# Reshaping an antibody against a LuxR-type helix-turn-helix protein

The surface this antibody covers is mostly helical, a patch where arginines and acidic side chains lie among alanines, a leucine and a phenylalanine. It belongs to an HTH luxR-type domain-containing protein from Actinomycetes.

Target sequence: MCVSASAGAGVRVPVPAGAVPASVGGLTAREREVLAALAEGASNAGIAAQLVVSERTVDAHLRAIFVKLGLTPGGDTNRRVRAARIWLEHARQRR

The binder is an antibody Fv, made of heavy-chain (HC) and light-chain (LC) variable domains.

Starting design: VH: QVQLVQSGAEVKKPGASVKVSCKASGYTFTDHYMHWVRQAPGQGLEWMGWIRPDSGNTNYAQKFQGRVTMTRDTSISTAYMELSRLRSDDTAVYYCARDGPYYYGGSDETKIYWGQGTLVTVSS VL: DIQMTQSPSSLSASVGDRVTITCRASQSVSSYLNWYQQKPGKAPKLLIYAASSLQSGVPSRFSGSGSGTDFTLTISSLQPEDFATYYCQQDVDDPLTFGQGTKVEIK

Modelled complex:
Amino acid sequence: MCVSASAGAGVRVPVPAGAVPASVGGLTAREREVLAALAEGASNAGIAAQLVVSERTVDAHLRAIFVKLGLTPGGDTNRRVRAARIWLEHARQRR
Amino acid sequence: QVQLVQSGAEVKKPGASVKVSCKASGYTFTDHYMHWVRQAPGQGLEWMGWIRPDSGNTNYAQKFQGRVTMTRDTSISTAYMELSRLRSDDTAVYYCARDGPYYYGGSDETKIYWGQGTLVTVSS
Amino acid sequence: DIQMTQSPSSLSASVGDRVTITCRASQSVSSYLNWYQQKPGKAPKLLIYAASSLQSGVPSRFSGSGSGTDFTLTISSLQPEDFATYYCQQDVDDPLTFGQGTKVEIK
């Protein structure tokens, strides 16, 4: 978990342009836990072990997270990577 | 075309076991969860559990824990559900159902496909 | 375990009617809610996933709404082929659970 940007510490930065500013705010507590673990690089099996749930449950949470973040299925984009970026940007802005 | 073809109807006595097969085609068998769901005559749908065909890992509904065993043979793309110590209230149609893939990190096929069902009748 | 309760258990309707079926979860399932149609002797068919997303090949007269604990399936203009039993199913946590079903019959 590295701070990569020199963005002004202590300065409030607008929510990143992702079409849905309340996207992260619309996640349940469990979904936030899943997304945070995903953003730290955990595999789905690792997330399942960490949260003491089945891997299928992790997959279900990821599906809902992608919908709530406006990340459409298909194409040549990796929704997992995009979701992690949204979370990390959100965490940076709360500093 | 995704197809799930199940084994034929069975008649069993109380105390016996039944093993239902589900042969998959039209997709990569080892990339998707396979569920088993049953339906007693005139009743609703009841989830029994799932298997991951890649690893063989399973998760069973508590009601069936100790009586159900879900297995697969990846060489013939076939899933199996075995239910032991049968009772008359186990009479039902048993379905296999393919779920989405294990990871939702990219392009995901979300369609759920069902087998045709296998009637298991348990009677004295 | 998350219990799913459908209302009504059955209804009678005529071709052309607007039909509304509700589903209530015992705890939040977020948007992890599927709707199935089942005709006698057939396997269930997925109509709606993620509460409101229409499965490909499903007619646009079907729609789903809701999030959290309260969900609705609507058929805007009932057709002869829509007389069936409908099930909601939560897709958030094991054990996966279904509503008890709603039978839609010809009036």
């Amino acid at each position: 978990m590295c701070v990569s940007a020199s963005a002004g510490a202590g300065v409030r930065v607008p929510v990143p342009a992702g079409a849905v500013p309340a996207s992260v705010g619309g996640l349940t507590a469990r979904e936030r836990e899943v997304l945070a673990a995903l953003a730290e690089g955990a595999s789905n099996a690792g997330i399942a072990a960490q949260l003491v749930v089945s891997e299928r449950t992790v997959d279900a949470h990821l599906r809902a997270i992608f919908v709530k973040l406006g990340l459409t299925p298909g194409g040549d984009t990796n929704r997992r990577v995009r979701a992690a970026r949204i979370w990390l940007e959100h965490a940076r802005q709360r500093r | 075309q995704v197809q799930l073809v199940q084994s034929g109807a069975e008649v069993k006595k109380p105390g016996a076991s039944v093993k239902v097969s589900c042969k998959a085609s039209g997709y990569t068998f080892t990339d998707h969860y396979m569920h088993w769901v049953r339906q007693a005559p005139g009743q609703g749908l009841e989830w029994m559990g799932w298997i991951r065909p890649d690893s063989g890992n399973t998760n069973y509904a508590q009601k069936f824990q100790g009586r159900v065993t879900m297995t697969r043979d990846t060489s013939i793309s076939t899933a199996y559900m075995e239910l032991s110590r049968l009772r008359s209230d186990d009479t039902a149609v048993y379905y296999c159902a393919r779920d989405g893939p294990y990871y939702y990190g990219g392009s995901d096929e979300t369609k759920i496909y069902w087998g045709q069902g296998t009637l298991v009748t348990v009677s004295s | 375990d998350i219990q799913m309760t459908q209302s009504p258990s059955s209804l009678s309707a005529s071709v052309g009617d607007r039909v509304t079926i509700t589903c209530r979860a015992s705890q939040s399932v977020s948007s992890y809610l599927n709707w199935y149609q089942q005709k006698p002797g057939k396997a269930p068919k997925l109509l709606i996933y993620a509460a409101s997303s229409l499965q490909s090949g499903v007619p646009s007269r079907f729609s789903g709404s809701g999030s959290g604990t309260d969900f609705t399936l609507t058929i805007s203009s009932l057709q002869p082929e829509d007389f069936a039993t409908y099930y909601c199913q939560q897709d958030v946590d094991d054990p996966l659970t279904f509503g008890q079903g709603t039978k839609v019959e010809i009036k």

All structures and binding outcomes here are computed, with nothing measured experimentally. Numbering runs sequentially along each chain. Binder residues always carry HC or LC, and unprefixed residues are the target's. Each variant is compared with the parent, the best design so far.

## HC Tyr33 to Gly

HC Tyr33, in CDR-H1, rests against Arg56 and hydrogen-bonds to its backbone and to Asp59. The prediction for this swap is unfavorable.

The variant yields no reliable binding pose. Glycine removes both ring and hydroxyl, probably taking away an anchor of the interface.

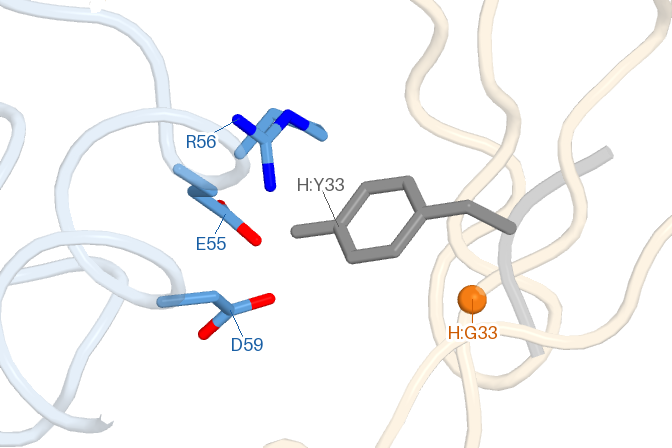
HC Tyr33 to Gly, with the old side chain in gray, the new residue in orange and target Glu55, Arg56 and Asp59 in blue. Throughout, dashed lines are the polar contacts of just the one model drawn; the text counts only contacts that most of the models share.

## LC Asp94 to Asn

In CDR-L3, LC Asp94 hydrogen-bonds to Ser54. For the asparagine variant, predicted binding is lower.

Its placement on the target is uncertain. Asparagine has nearly the same shape as aspartate, which suggests that the charged carboxylate matters here.

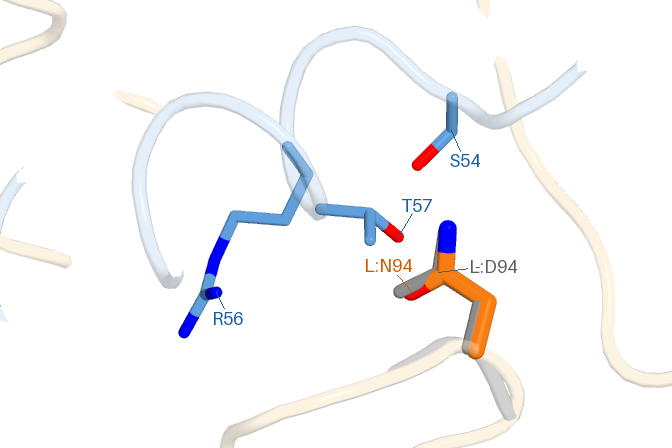
LC Asp94 to Asn, laid onto the parent's pose beside Ser54, Arg56 and Thr57.

## LC Asp93 to Glu

Next door, LC Asp93 only grazes Thr57. Lengthening it is predicted to leave the antibody binding more tightly, and this variant becomes the parent.

Glutamate brushes Thr57 and His61. LC Leu96 now meets Arg56, while LC Tyr32 gains contact with Arg63 but loses its hold on Glu31 and its hydrogen bond to His61. These mixed changes offer no clear explanation.

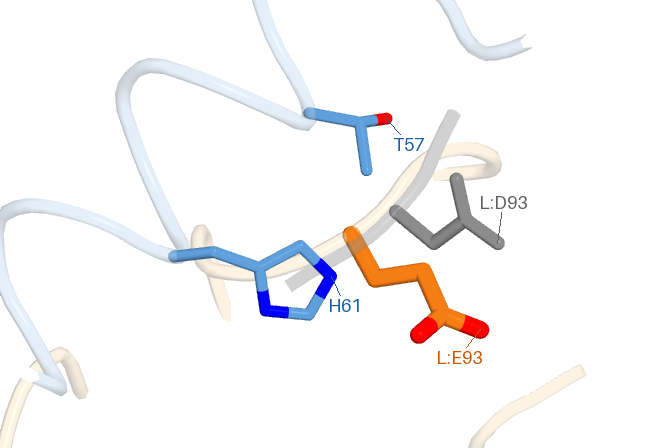
LC Asp93 to Glu, with Thr57 and His61.

## HC Gly100 to Tyr

HC Gly100, in CDR-H3, has no consistent contact with the target. With tyrosine there, computed binding comes out about level with the parent, which stays.

The ring lies against Arg56 and Arg63, HC Tyr104 meets Phe66, and HC Asp108 pairs with Arg63. However, HC Tyr103 loses Leu62 and Phe66, so gains and losses may cancel.

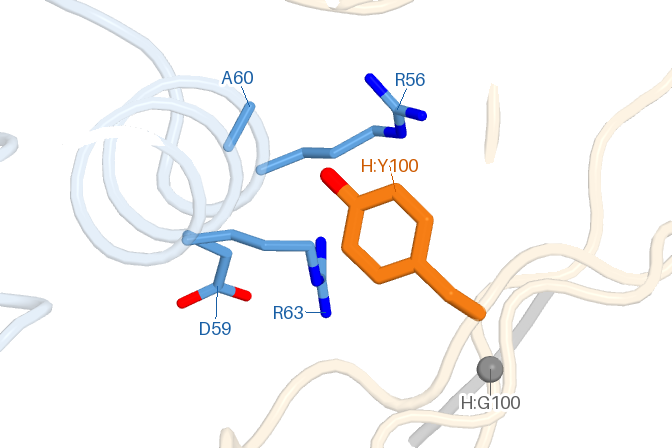
HC Gly100 to Tyr, with Arg56, Asp59, Ala60 and Arg63.

## LC Ser30 to Thr

LC Ser30, in CDR-L1, lightly touches Glu31, Ala64 and Lys68. The modelled effect of threonine is unfavorable.

No dependable pose emerges. The branched side chain may fit this spot poorly, though there are no contacts to confirm that.

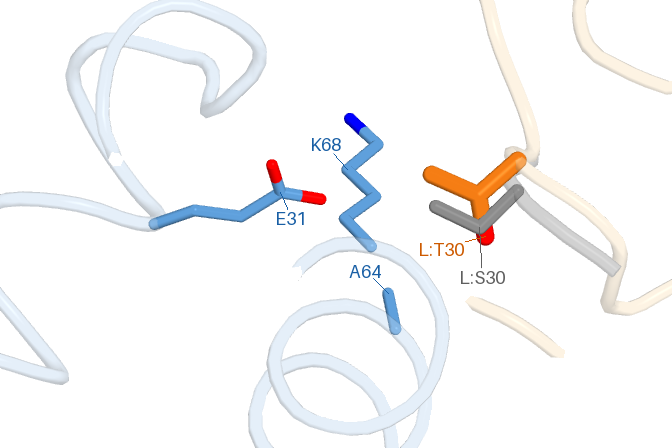
LC Ser30 to Thr, laid onto the parent's pose near Glu31, Ala64 and Lys68.

## HC Gly105 to Asp

The backbone of HC Gly105, in CDR-H3, hydrogen-bonds to Arg79. With aspartate, expected binding is lower.

That bond disappears, and the new residue merely skims Pro73 and Arg79. An acid near an arginine looks attractive, but the loop may need glycine's flexibility to present its backbone.

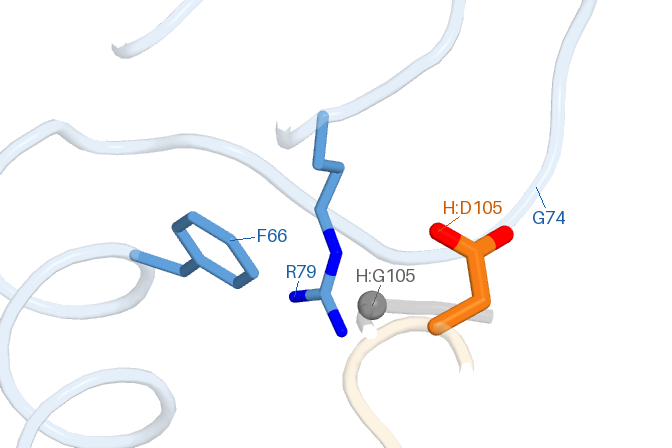
HC Gly105 to Asp, with Phe66, Gly74 and Arg79.

## LC Leu96 to Phe

LC Leu96, in CDR-L3, sits against Arg56. Phenylalanine is expected to tighten binding, and the swap is carried forward.

The partner is still Arg56. An aromatic face can interact favorably with arginine's flat, positive guanidinium group, so the same contact probably becomes a better one.

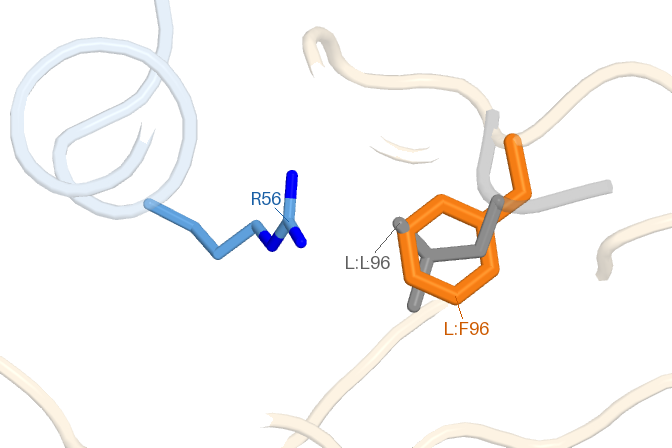
LC Leu96 to Phe, beside Arg56.

## HC Thr110 to Glu and LC Val92 to Gln

HC Thr110 in CDR-H3 leans on Arg63, and LC Val92 in CDR-L3 on Ala60. When both change, the computed result is a loss relative to the parent.

Glutamate only grazes Arg63, and glutamine brushes Thr57, Ala60 and His61. HC Asp108 loses its salt bridge to Arg79, while HC Tyr103 reaches Asn44 and LC Tyr32 trades Arg63 for hydrogen bonds to Glu31 and His61. Looser packing may be responsible, but neither swap can be blamed alone.

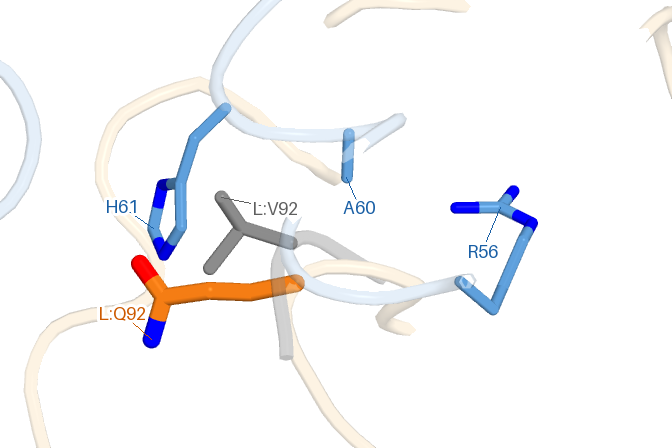
LC Val92 to Gln, with Arg56, Ala60 and His61.

## LC Asp94 to Thr

In the current parent, LC Asp94 hydrogen-bonds to Ser54 and has a backbone hydrogen bond with Thr57. The prediction for threonine is strongly unfavorable.

As with asparagine, the variant cannot be placed reliably. Both replacements are polar but neutral, strengthening the inference that this site prefers a carboxylate.

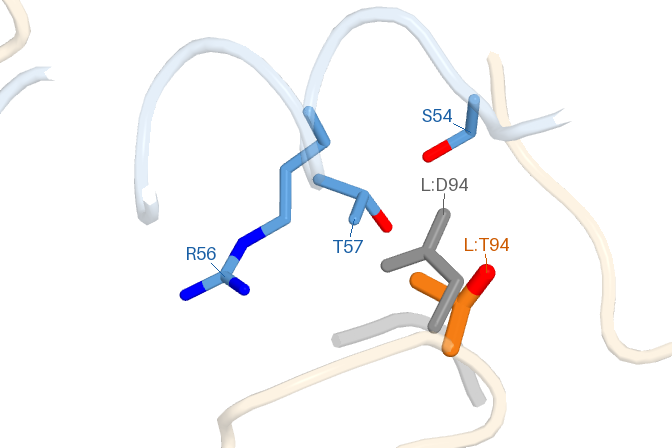
LC Asp94 to Thr, laid onto the parent's pose beside Ser54, Arg56 and Thr57.

## LC Ser30 to Gly

LC Ser30 now hydrogen-bonds to Glu31 and Lys68. For the glycine variant, modelled binding is lower.

Glycine makes no lasting contact. HC Thr110 and LC Tyr32 both leave Arg63, although the tyrosine gains a bond to Ala60's backbone. Taken with the threonine variant, this suggests a need for a hydroxyl on a small, unbranched side chain.

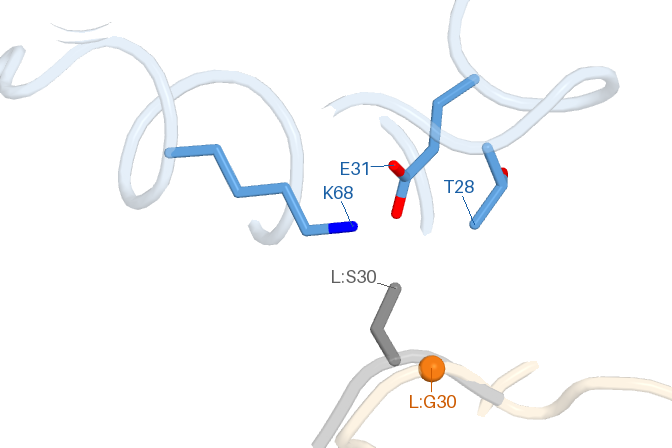
LC Ser30 to Gly, with Thr28, Glu31 and Lys68.

## HC Tyr103 to Phe

HC Tyr103, in CDR-H3, touches Leu62 and makes a backbone hydrogen bond to Asp59. Removing its hydroxyl is predicted to leave the antibody binding more tightly, giving a new parent.

Phenylalanine nestles among Asp59, Leu62, Arg63, Phe66 and Arg79, keeping the backbone bond and adding another to Asn44. Without a polar tip to accommodate, the ring probably settles better into this partly hydrophobic patch.

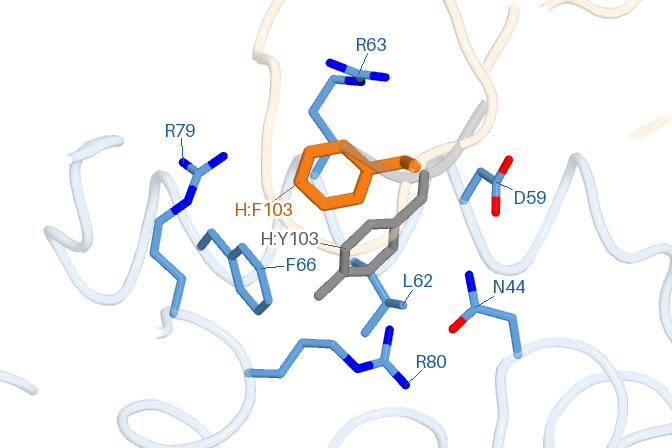
HC Tyr103 to Phe, with Asn44, Asp59, Leu62, Arg63, Phe66 and Arg79.

## HC Arg52 to Asn and HC Thr110 to Asp

HC Arg52, in CDR-H2, lies along Glu55 and forms a salt bridge with it, while HC Thr110 contacts Arg63. Computed binding for this pair of swaps shows a large loss against the parent.

The pose shifts. Asparagine hydrogen-bonds to Glu55 and aspartate pairs with Arg79, but HC Tyr33 loses its hydrogen bonds to Arg56 and Asp59, and HC Phe103 its bond to Asn44. Further new contacts with Glu55 and Arg63 apparently cannot compensate. The two swaps' effects cannot be separated.

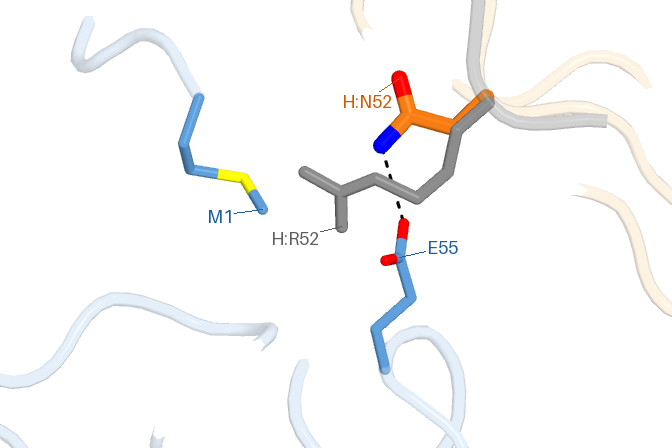
HC Arg52 to Asn, with the parent laid onto the new pose near Met1 and Glu55.

## LC Glu93 to Thr

LC Glu93 now forms a salt bridge with Arg30 and rests against Thr57. The modelled effect of threonine is strongly unfavorable.

No trustworthy pose results. Since glutamate also outperforms the shorter aspartate, both reach and negative charge probably count here.

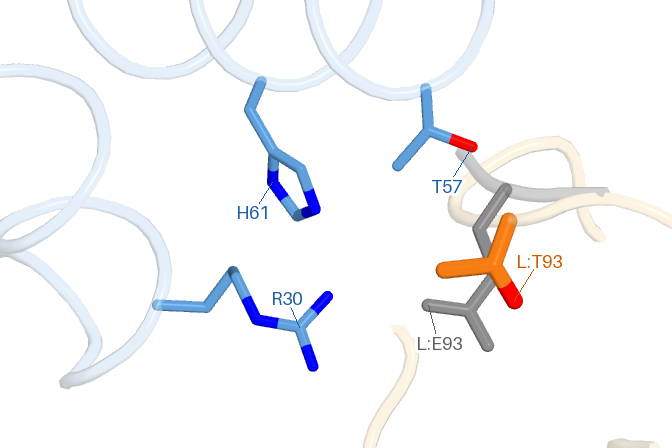
LC Glu93 to Thr, laid onto the parent's pose near Arg30, Thr57 and His61.

## HC Phe103 to Asp and HC Glu109 to Ala

HC Phe103 occupies the patch around Leu62 and Phe66, and HC Glu109, in the same loop, has a backbone hydrogen bond with Arg63. For this variant, predicted binding is lower.

Aspartate hydrogen-bonds to Asn44 and keeps the backbone bond to Asp59, but gives up the ring's packing and brings its negative charge close to Asp59's. Alanine has no stable contact, and HC Asp108 loses its salt bridge to Arg79. Lost packing and repulsion are plausible causes, though either swap could contribute.

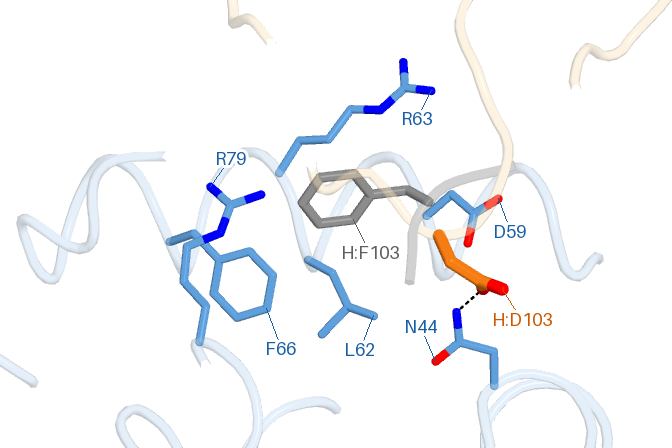
HC Phe103 to Asp, with Asn44, Asp59, Leu62, Arg63, Phe66 and Arg79.

## HC Gly100 to Tyr and LC Val92 to Phe

HC Gly100 still lacks a regular partner, and LC Val92 sits against Ala60. Together, the swaps are expected to tighten binding, and both are kept.

The tyrosine lies against Arg63, the phenylalanine meets His61, and LC Tyr32 picks up Ala60. The added aromatic contact probably helps. Tyrosine alone makes little difference in an earlier parent, but phenylalanine is never tried alone, so the credit stays with the pair.

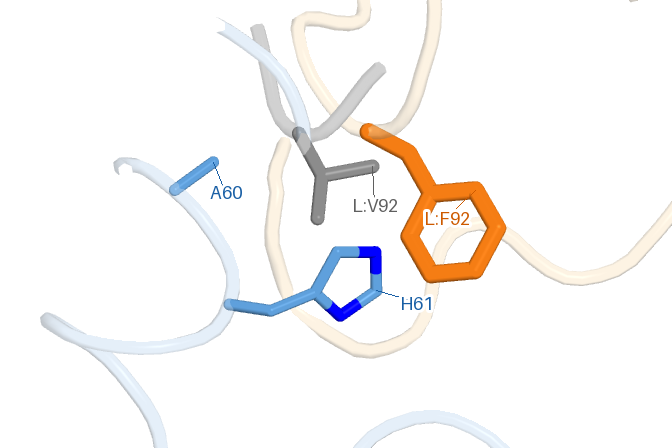
LC Val92 to Phe, with Ala60 and His61.

## The resulting design

That last variant is the best overall, combining HC Gly100 to Tyr, HC Tyr103 to Phe, LC Val92 to Phe, LC Asp93 to Glu and LC Leu96 to Phe. Its predicted binding is far better than the starting design's, with moderate confidence in the modelled interface.

Final design: VH: QVQLVQSGAEVKKPGASVKVSCKASGYTFTDHYMHWVRQAPGQGLEWMGWIRPDSGNTNYAQKFQGRVTMTRDTSISTAYMELSRLRSDDTAVYYCARDYPYFYGGSDETKIYWGQGTLVTVSS VL: DIQMTQSPSSLSASVGDRVTITCRASQSVSSYLNWYQQKPGKAPKLLIYAASSLQSGVPSRFSGSGSGTDFTLTISSLQPEDFATYYCQQDFEDPFTFGQGTKVEIK

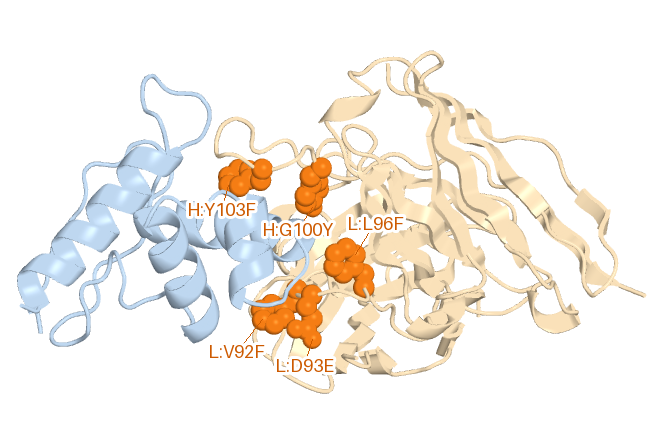
The final complex, with the target in pale blue, the binder in pale orange and side chains that differ from the start as orange spheres.

## What this target wants from a binder

The predictions favor surrounding the target's arginines with rings and acids. Arg56 is central, met by HC Tyr33, HC Trp50 and LC Phe96 and paired with HC Asp99 and LC Asp91. HC Tyr100 lies against Arg63, and HC Asp108 pairs with Arg79. With the charges reversed, HC Arg52 pairs with Glu55.

They also favor phenylalanine at HC 103, against Leu62 and Phe66, and at LC 92, against His61, at least alongside HC Tyr100. The preferred polar side chains are a long acid at LC 93, aspartate at LC 94 and serine at LC 30, while HC 105 does better as glycine than as aspartate.

The predictions argue against stripping the ring from HC 33 or neutralizing LC 93 or LC 94. Acids at HC 103 or HC 110 and the loss of HC Arg52 also look risky, although that evidence comes only from paired swaps.